The target is a DUF4360 domain-containing protein from Thermomonosporaceae: MKNATRTAIAVGAALLLPTLATATAASASIDPPAADAPPVPSKVTIGVETINGSGCPAGTTKVTPSHGNTAFTVTYDKYVAWAGGGAPSTDFRKNCQLSVQVDAPEGYTYAVVGIESRGYAHLEAGATAVRRTNYYFQGNSESQTVTHTLKGPFDDDWRFADKTDTQGRIFKPCGKDRNLNINTELRVDAGDSAKSSFIAMESARGNSVYHLVWKRCD

The starting design is a 65-residue minibinder with three helices: MTKEEKKGRKITISYIKKLFDEGAKKFSSEEVLDLAMELLKDYKEYKEEGTLEKLEKKREEILNQ

A model of the two together, with the target as the first chain:
């Protein structure tokens, strides 16, 4: 018997796309799902124009549409910050700068409405770690910044989920080719410990998921 | 997570800590980071089959290179 039920966790996100039999039976008789939600473009492609940073060396980062085109997922293979132990003085802070092209059929635009990030951390007592995310559309002055801190002792998975309320959403301007720029940072301070502390993005468990809302342009 | 998955993760993390604390004697920091991420990937690949012993043996092979 396989623990492929980890795939079944992805079934929990099906509330928006393939309606579950119970949701479809109840909702289809009362409210069609399409009437309550903006259309989701059927064809969405994700291009990555640039990837630059100590946390995302060339060839180590992948960006794919996910959740039925209501999100995209960024998978990192080498995004680890560490301090203490044998750590070089430059490894306490890692960053990644992404410029992402979200292409959809003409007449649609989008905003980021949520960010989920997952990973692992080991922090000695007195150590701290920080994860920061900043994103904005190229050419726009508006940006969103989210910062999370972990304090040692800590030796577990971590998960951060952030939502942008309706009034704080930054939509890509209609009719413009604007990349979504995403700047992240992982940082560790070992404090007084001589042992290693680290924070990592873990690729197999949903590294960073950027949830989108689509709207039609006029 | 299952009990087996939790145990396998704990073993894997313990080797990653050892790699970070001691690996600089054998490896560059880039190699240490690469090996650490390989250990995390390999654990997840092997988690289904009660392969904790195989995972542990693979980790020892990597650390002794």

The target site spans strands and loops. It offers aromatic surfaces (Trp82, Tyr120, His122, Phe198), acidic groups (Glu124, Asp155, Asp156, Asp157, Glu202) and other polar partners, including Lys78 and Ser196. All structures and binding outcomes here are computed predictions, not measurements.

Each trial makes substitutions in the parent, meaning the best binder so far. The starting parent has no reliable placement on the target, so its residues have no contacts we can name.

## Trial 1: Positions 17, 40 and 59

Which way does predicted affinity move with Lys17→Gln, Leu40→Tyr and Arg59→Ser, one in each helix? It stays about level, and the parent is kept.

The variant does settle on the target. Its Gln17 hydrogen-bonds to the target's His122, Glu124 and Ser196 backbone, and rests against Lys195. Binder Tyr40 meets target Tyr120 and Glu202, while Ser59 makes no lasting contact.

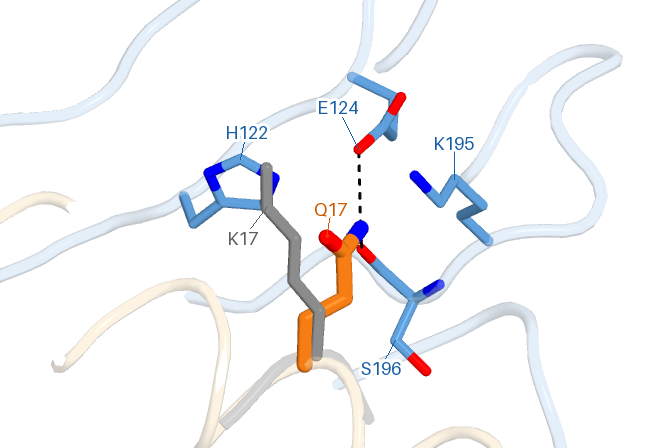
Lys17→Gln near target His122, Glu124, Lys195 and Ser196, with the old binder overlaid on the new pose (old side chain gray, new orange, target blue). Throughout, dashed lines are the polar contacts of just the one model drawn; only those that persist from model to model count as bonds in the text.

## Trial 2: Positions 9 and 21

If we introduce Arg9→Phe and Asp21→Thr, removing two charges from helix 1, should we expect improvement? No, expect a decline. The variant has no dependable pose to explain why.

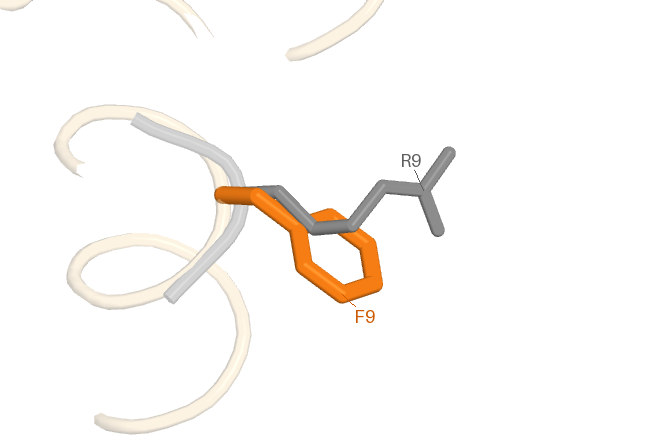
Arg9→Phe, with the old binder overlaid on the new pose and no target residue close enough to draw.

## Trial 3: Positions 5 and 29

Would I regret ordering Glu5→His in helix 1 with Ser29→Leu in helix 2? Probably, since predicted binding gets worse. The binder still finds no definite position.

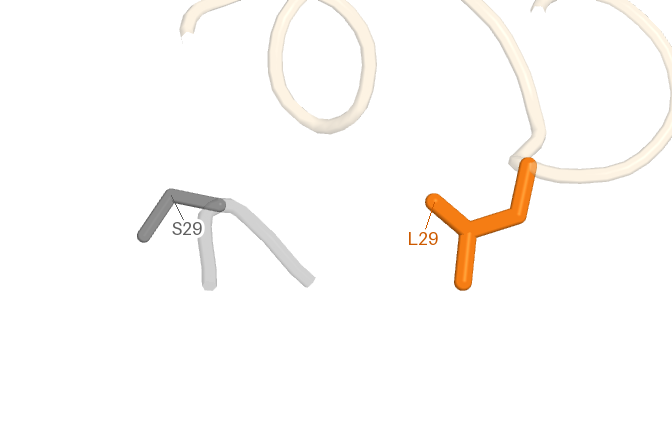
Ser29→Leu, with the old binder laid over the new pose and no target residue nearby.

## Trial 4: Positions 1 and 20

Do Met1→Gln at the chain's start and Phe20→Ile in helix 1 make a gain-of-binding variant? No, it loses predicted binding, and its placement remains uncertain.

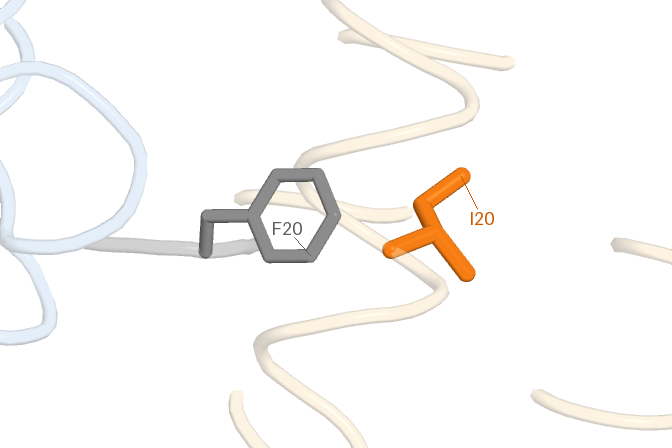
Phe20→Ile, with the old binder superimposed on the new pose and the target out of range.

## Trial 5: Positions 5, 17, 21 and 48

Where does modelled affinity go with Glu5→Lys, Lys17→Arg and Asp21→Glu in helix 1, plus Glu48→Asp in helix 2? Downward. Only the first substitution reverses a charge, but with four changes and no trustworthy pose, we cannot single it out.

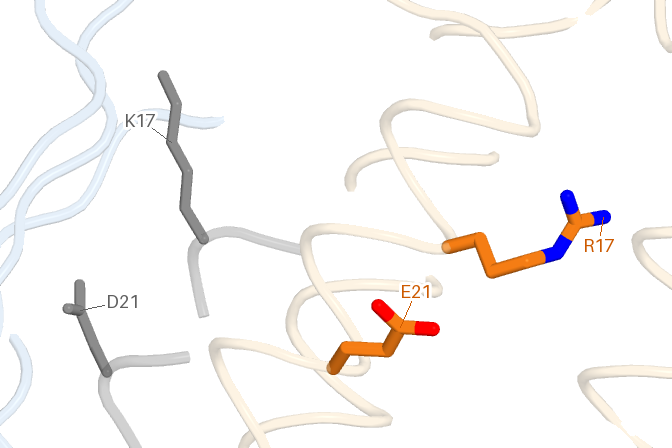
Lys17→Arg and Asp21→Glu, with the old binder overlaid on the new pose and no target residue in range.

## Trial 6: Positions 17 and 34

Should we expect Lys17→Ala in helix 1 and Asp34→Glu in helix 2 to improve the binder? No, expect no meaningful change, so the parent stays.

This variant does adopt a defined pose. Its Ala17 touches target His122, and its Glu34 forms a salt bridge with target Lys78. As in trial 1, plausible contacts need not add up to a gain.

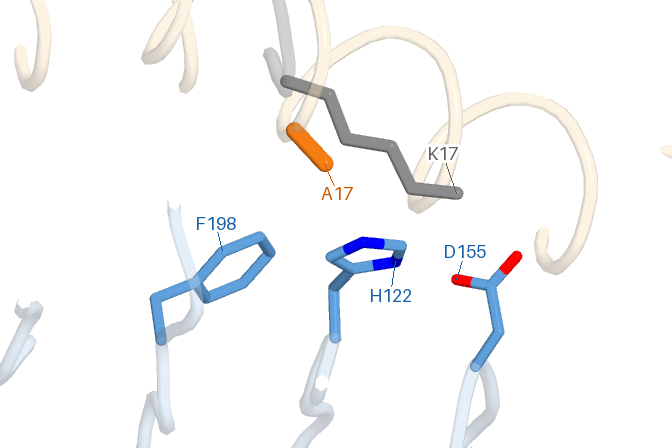
Lys17→Ala beside target His122, Asp155 and Phe198.

## Trial 7: Positions 17, 30 and 44

Is Lys17→Thr in helix 1, with Glu30→Gln and Lys44→Asn in helix 2, an order I'd regret? Probably: computed binding worsens, and no clear pose emerges. Threonine's branched side chain suits helices poorly, which may contribute.

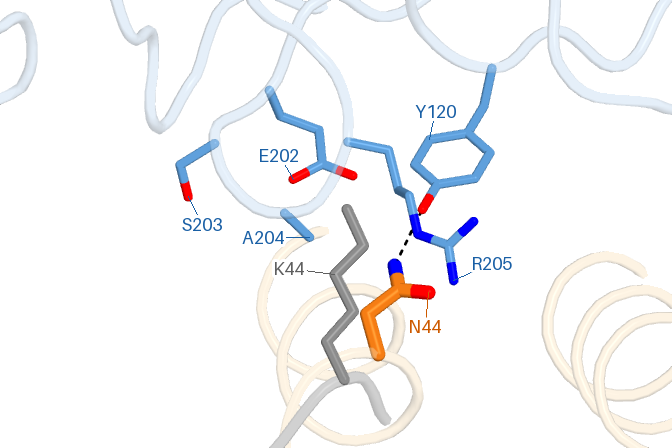
Lys44→Asn near target Tyr120 and the stretch from Glu202 to Arg205.

## Trial 8: Positions 5, 13, 29 and 43

Should Glu5→Lys and Ile13→Lys in helix 1, with Ser29→Asn and Tyr43→Arg in helix 2, count as a gain in binding? No, the prediction is a loss. The binder remains unplaced, so adding positive charge does not appear sufficient to engage this acidic site.

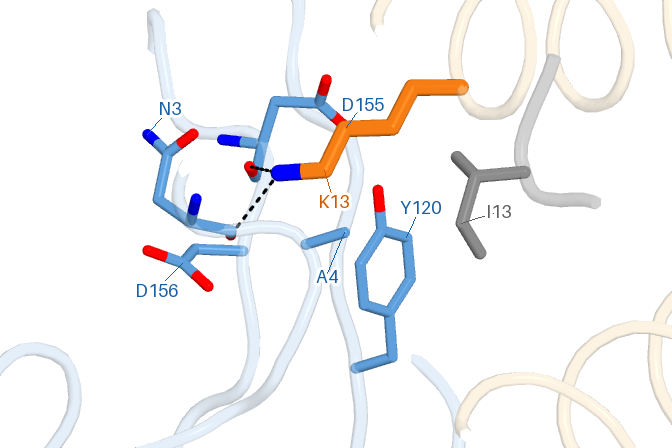
Ile13→Lys with target Asn3, Ala4, Tyr120, Asp155 and Asp156.

## Trial 9: Positions 9, 17, 20 and 24

Which way does predicted affinity move with Arg9→Lys, Lys17→Gln, Phe20→Met and Ala24→Pro, all in helix 1? Sharply upward, and this becomes the parent.

Helix 1 now lies along the site. Its Lys9 rests on target Tyr120 and forms a salt bridge with Asp156. Binder Gln17 hydrogen-bonds to the target's His122, Glu124 and Ser196 backbone. Binder Met20 nestles against target Trp82, Ser196 and Phe198, while Pro24 meets target Gly86.

Flexible methionine may fit the aromatic patch better than a rigid ring, and glutamine can both donate and accept hydrogen bonds. Still, Gln17 makes the same bonds in trial 1 without a gain, so the credit belongs to the set.

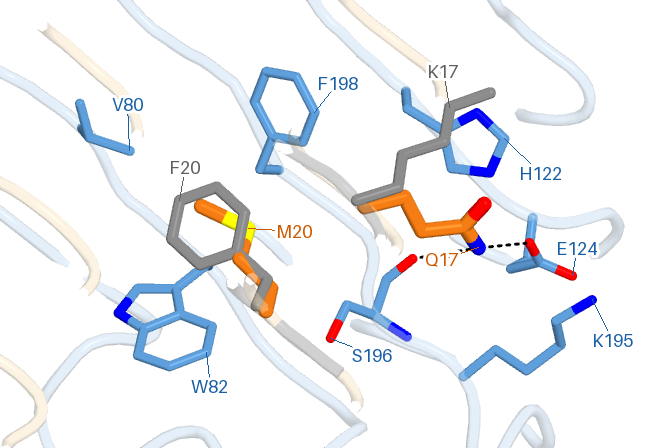
Phe20→Met and Lys17→Gln among target Trp82, His122, Glu124, Ser196 and Phe198.

## Trial 10: Positions 40 and 44

In helix 2, Leu40 leans on target Tyr120, and Lys44 just grazes target Ser203 and Ala204. If we introduce Leu40→Tyr and Lys44→Phe, should the binder improve? No, expect a steep decline.

The defined pose is lost. Two large rings one helical turn apart may crowd the interface, though neither is tested alone.

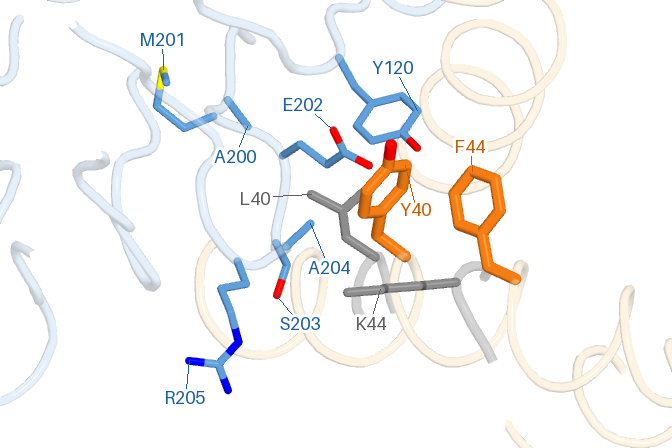
Leu40→Tyr and Lys44→Phe, overlaid on the parent's pose, near target Tyr120 and Ala200 through Arg205.

## Trial 11: Positions 13 and 59

Binder Ile13 sits against target Tyr120 and His122, while Arg59 in helix 3 has no stable target partner. Would I regret ordering Ile13→Met with Arg59→Ser? No, predicted binding improves, and both carry forward.

Met13 contacts target Tyr120, Ser59 stays unengaged, and binder Lys9 gains a contact with target Asp155. Methionine may let helix 1 settle differently, but an indirect effect of Ser59 is also possible.

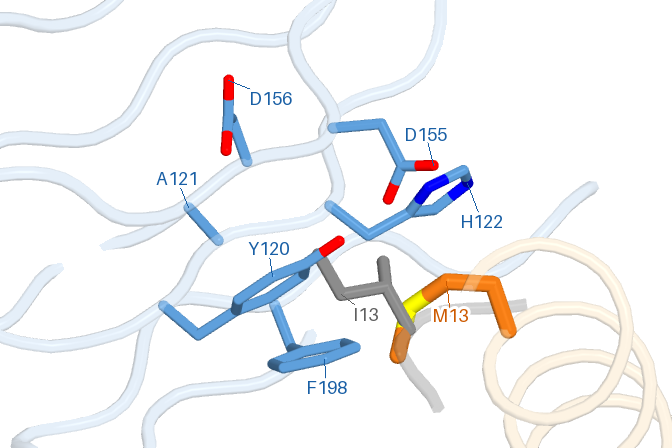
Ile13→Met among target Tyr120, Ala121, His122, Asp155, Asp156 and Phe198.

## Trial 12: Positions 13, 40 and 47

Binder Met13 and Leu40 both touch target Tyr120, and Lys47 in helix 2 forms a salt bridge with target Asp157. Do Met13→Ile, Leu40→Tyr and Lys47→Gly make a gain-of-binding variant? No, it loses a great deal of predicted binding, and the parent stands.

No reliable pose remains. Changing two neighbors of target Tyr120 while removing a salt bridge could disturb the fit, but this trial cannot separate those effects.

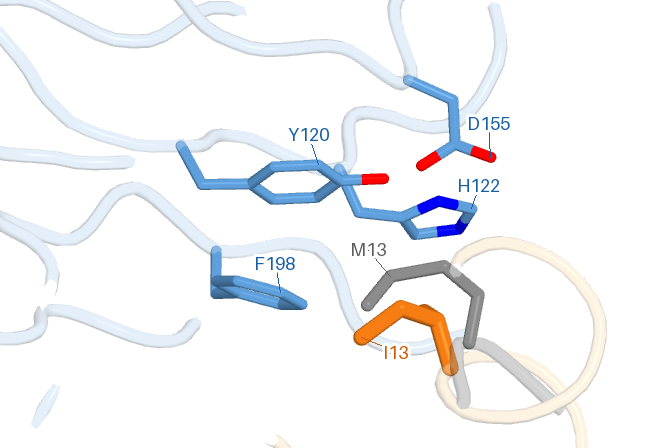
Met13→Ile beside target Tyr120, His122, Asp155 and Phe198.

## Trial 13: Positions 40 and 47

The parent still has Leu40 on target Tyr120 and Lys47 paired with target Asp157. Where does modelled affinity go with just Leu40→Tyr and Lys47→Gly? Upward, giving a new parent.

Tyr40 reaches target Tyr120 and Glu202, a mixed surface that plausibly suits a ring with a polar tip. Gly47 has no steady partner, but binder Lys9 takes over the bridge to target Asp157 while letting go of Asp155. Binder Gln17 gains packing against target His122, and Met37 leaves target Ala200.

This variant differs from trial 12 only at position 13, so methionine is strongly favored over isoleucine in this background.

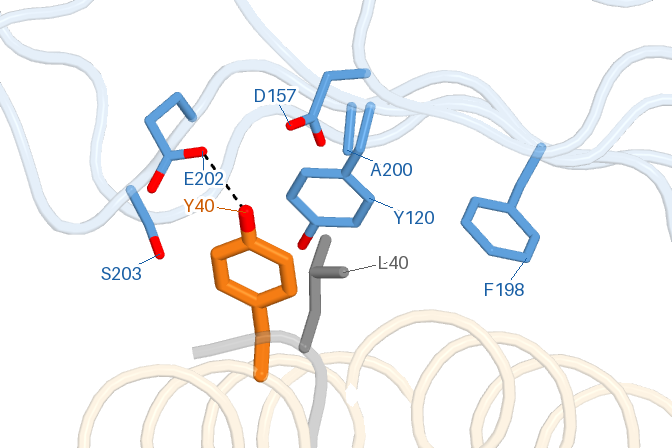
Leu40→Tyr near target Tyr120, Asp157, Phe198 and Glu202.

## Trial 14: Positions 9, 21, 24 and 37

Binder Lys9 pairs with target Asp156 and Asp157, and Asp21 hydrogen-bonds to target Ser196. Binder Pro24 lies against target Trp82 and Gly86, and Met37 against target Val80. Should we expect improvement from Lys9→Ile, Asp21→Asn, Pro24→Tyr and Met37→Asn? No, expect a large decline.

The binder loses its placement. Isoleucine cannot keep lysine's salt bridges, tyrosine is much bulkier than proline, and asparagine offers less hydrophobic surface than methionine. Any of these could contribute.

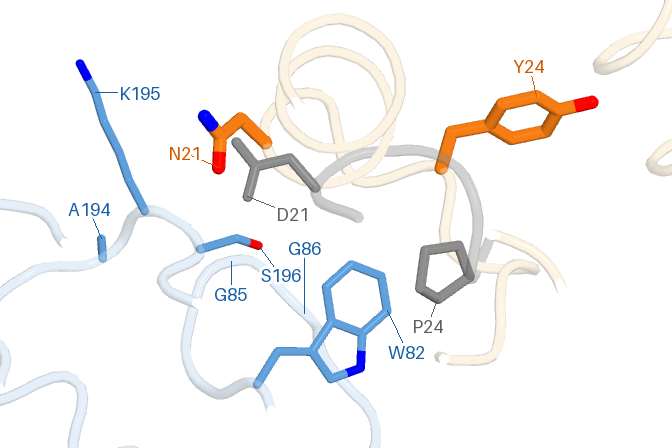
Asp21→Asn and Pro24→Tyr near target Trp82, Gly85, Gly86 and Ser196.

## Trial 15: Positions 16, 17, 21 and 37

Binder Ile16 touches target Phe198, and Gln17 hydrogen-bonds to target His122, Glu124 and Ser196. Binder Asp21 and Met37 still meet target Ser196 and Val80, respectively. Would I regret ordering Ile16→Val, Gln17→Leu, Asp21→Asn and Met37→Gln? Probably, as predicted binding becomes far worse.

The pose is again uncertain. Leucine's lack of side-chain hydrogen bonds and valine's shorter reach are possible causes. This trial also shares Asp21→Asn and the loss of Met37 with trial 14, though neither is isolated.

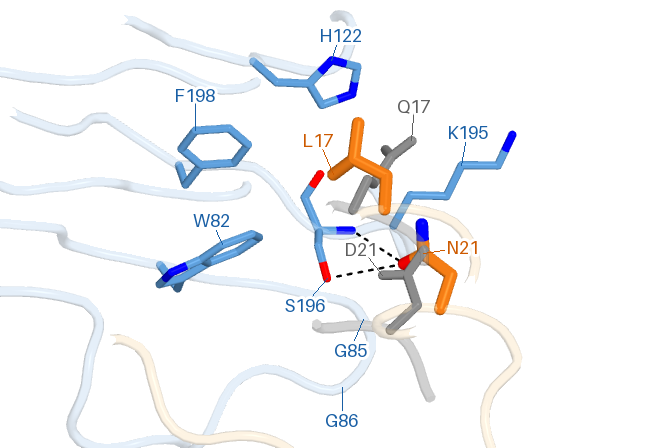
Gln17→Leu and Asp21→Asn near target Trp82, His122, Lys195, Ser196 and Phe198.

## Trial 16: Positions 13, 15 and 51

Binder Met13 now contacts target Tyr120, Ala121, His122 and Phe198. Neither Tyr15 in helix 1 nor Thr51 in a binder loop steadily touches the target. Should Met13→Ile, Tyr15→Ala and Thr51→Asn count as a gain in binding? Yes, a gain is predicted, and all three are kept.

Ile13 spans target Tyr120, His122, Asp155, Asp156 and Phe198. Binder Lys9 loses its bridge to target Asp156, and Gln17 loses its hydrogen bonds to target His122 and Glu124.

Only Ala15 and Asn51 distinguish this variant from trial 12, yet neither makes a lasting target contact. One or both may alter how the helices sit, but the contacts do not explain the rescue.

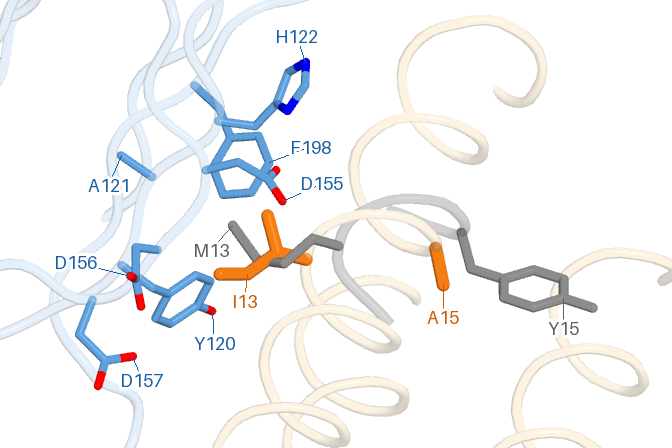
Met13→Ile and Tyr15→Ala with target Tyr120, His122, Asp155 through Asp157, and Phe198.

## What this target wants

The best design comes from trial 16 and is predicted to bind far better than the start: MTKEEKKGKKITISAIQKLMDEGPKKFSSEEVLDLAMELYKDYKEYGEEGNLEKLEKKSEEILNQ

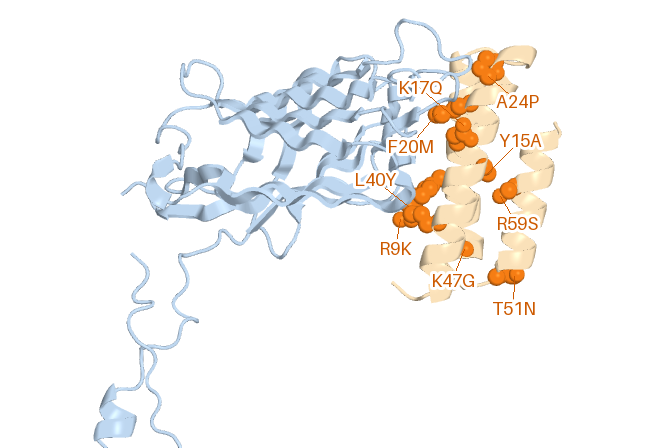
The final complex, with the target pale blue, the binder pale orange and side chains that differ from the start as orange spheres.

The predictions favor a hydrophobic face spread over two binder helices. On helix 1, Ile13 and Ile16 cover target Tyr120 and Phe198, while Met20 and compact Pro24 meet target Trp82. On helix 2, Val32 and Leu33 also contact that tryptophan, and Tyr40 lies on target Tyr120 while hydrogen-bonding to Glu202. Position 13 can take isoleucine or methionine, depending on the rest of the binder.

Around that face, the favored design matches polar partners. Binder position 9 supplies a positive charge for target Asp157 and Glu202. Binder Gln17 and Asp21 hydrogen-bond to target Ser196, and acidic residues at 30 and 34 pair with target Lys78.

The predictions discourage combinations that put hydrophobic residues in place of Lys9 or Gln17 while changing Asp21 and Met37, or that place aromatic rings at both 40 and 44. Because every trial changes several residues, these preferences are safest applied in combination, with attention even to residues outside the interface.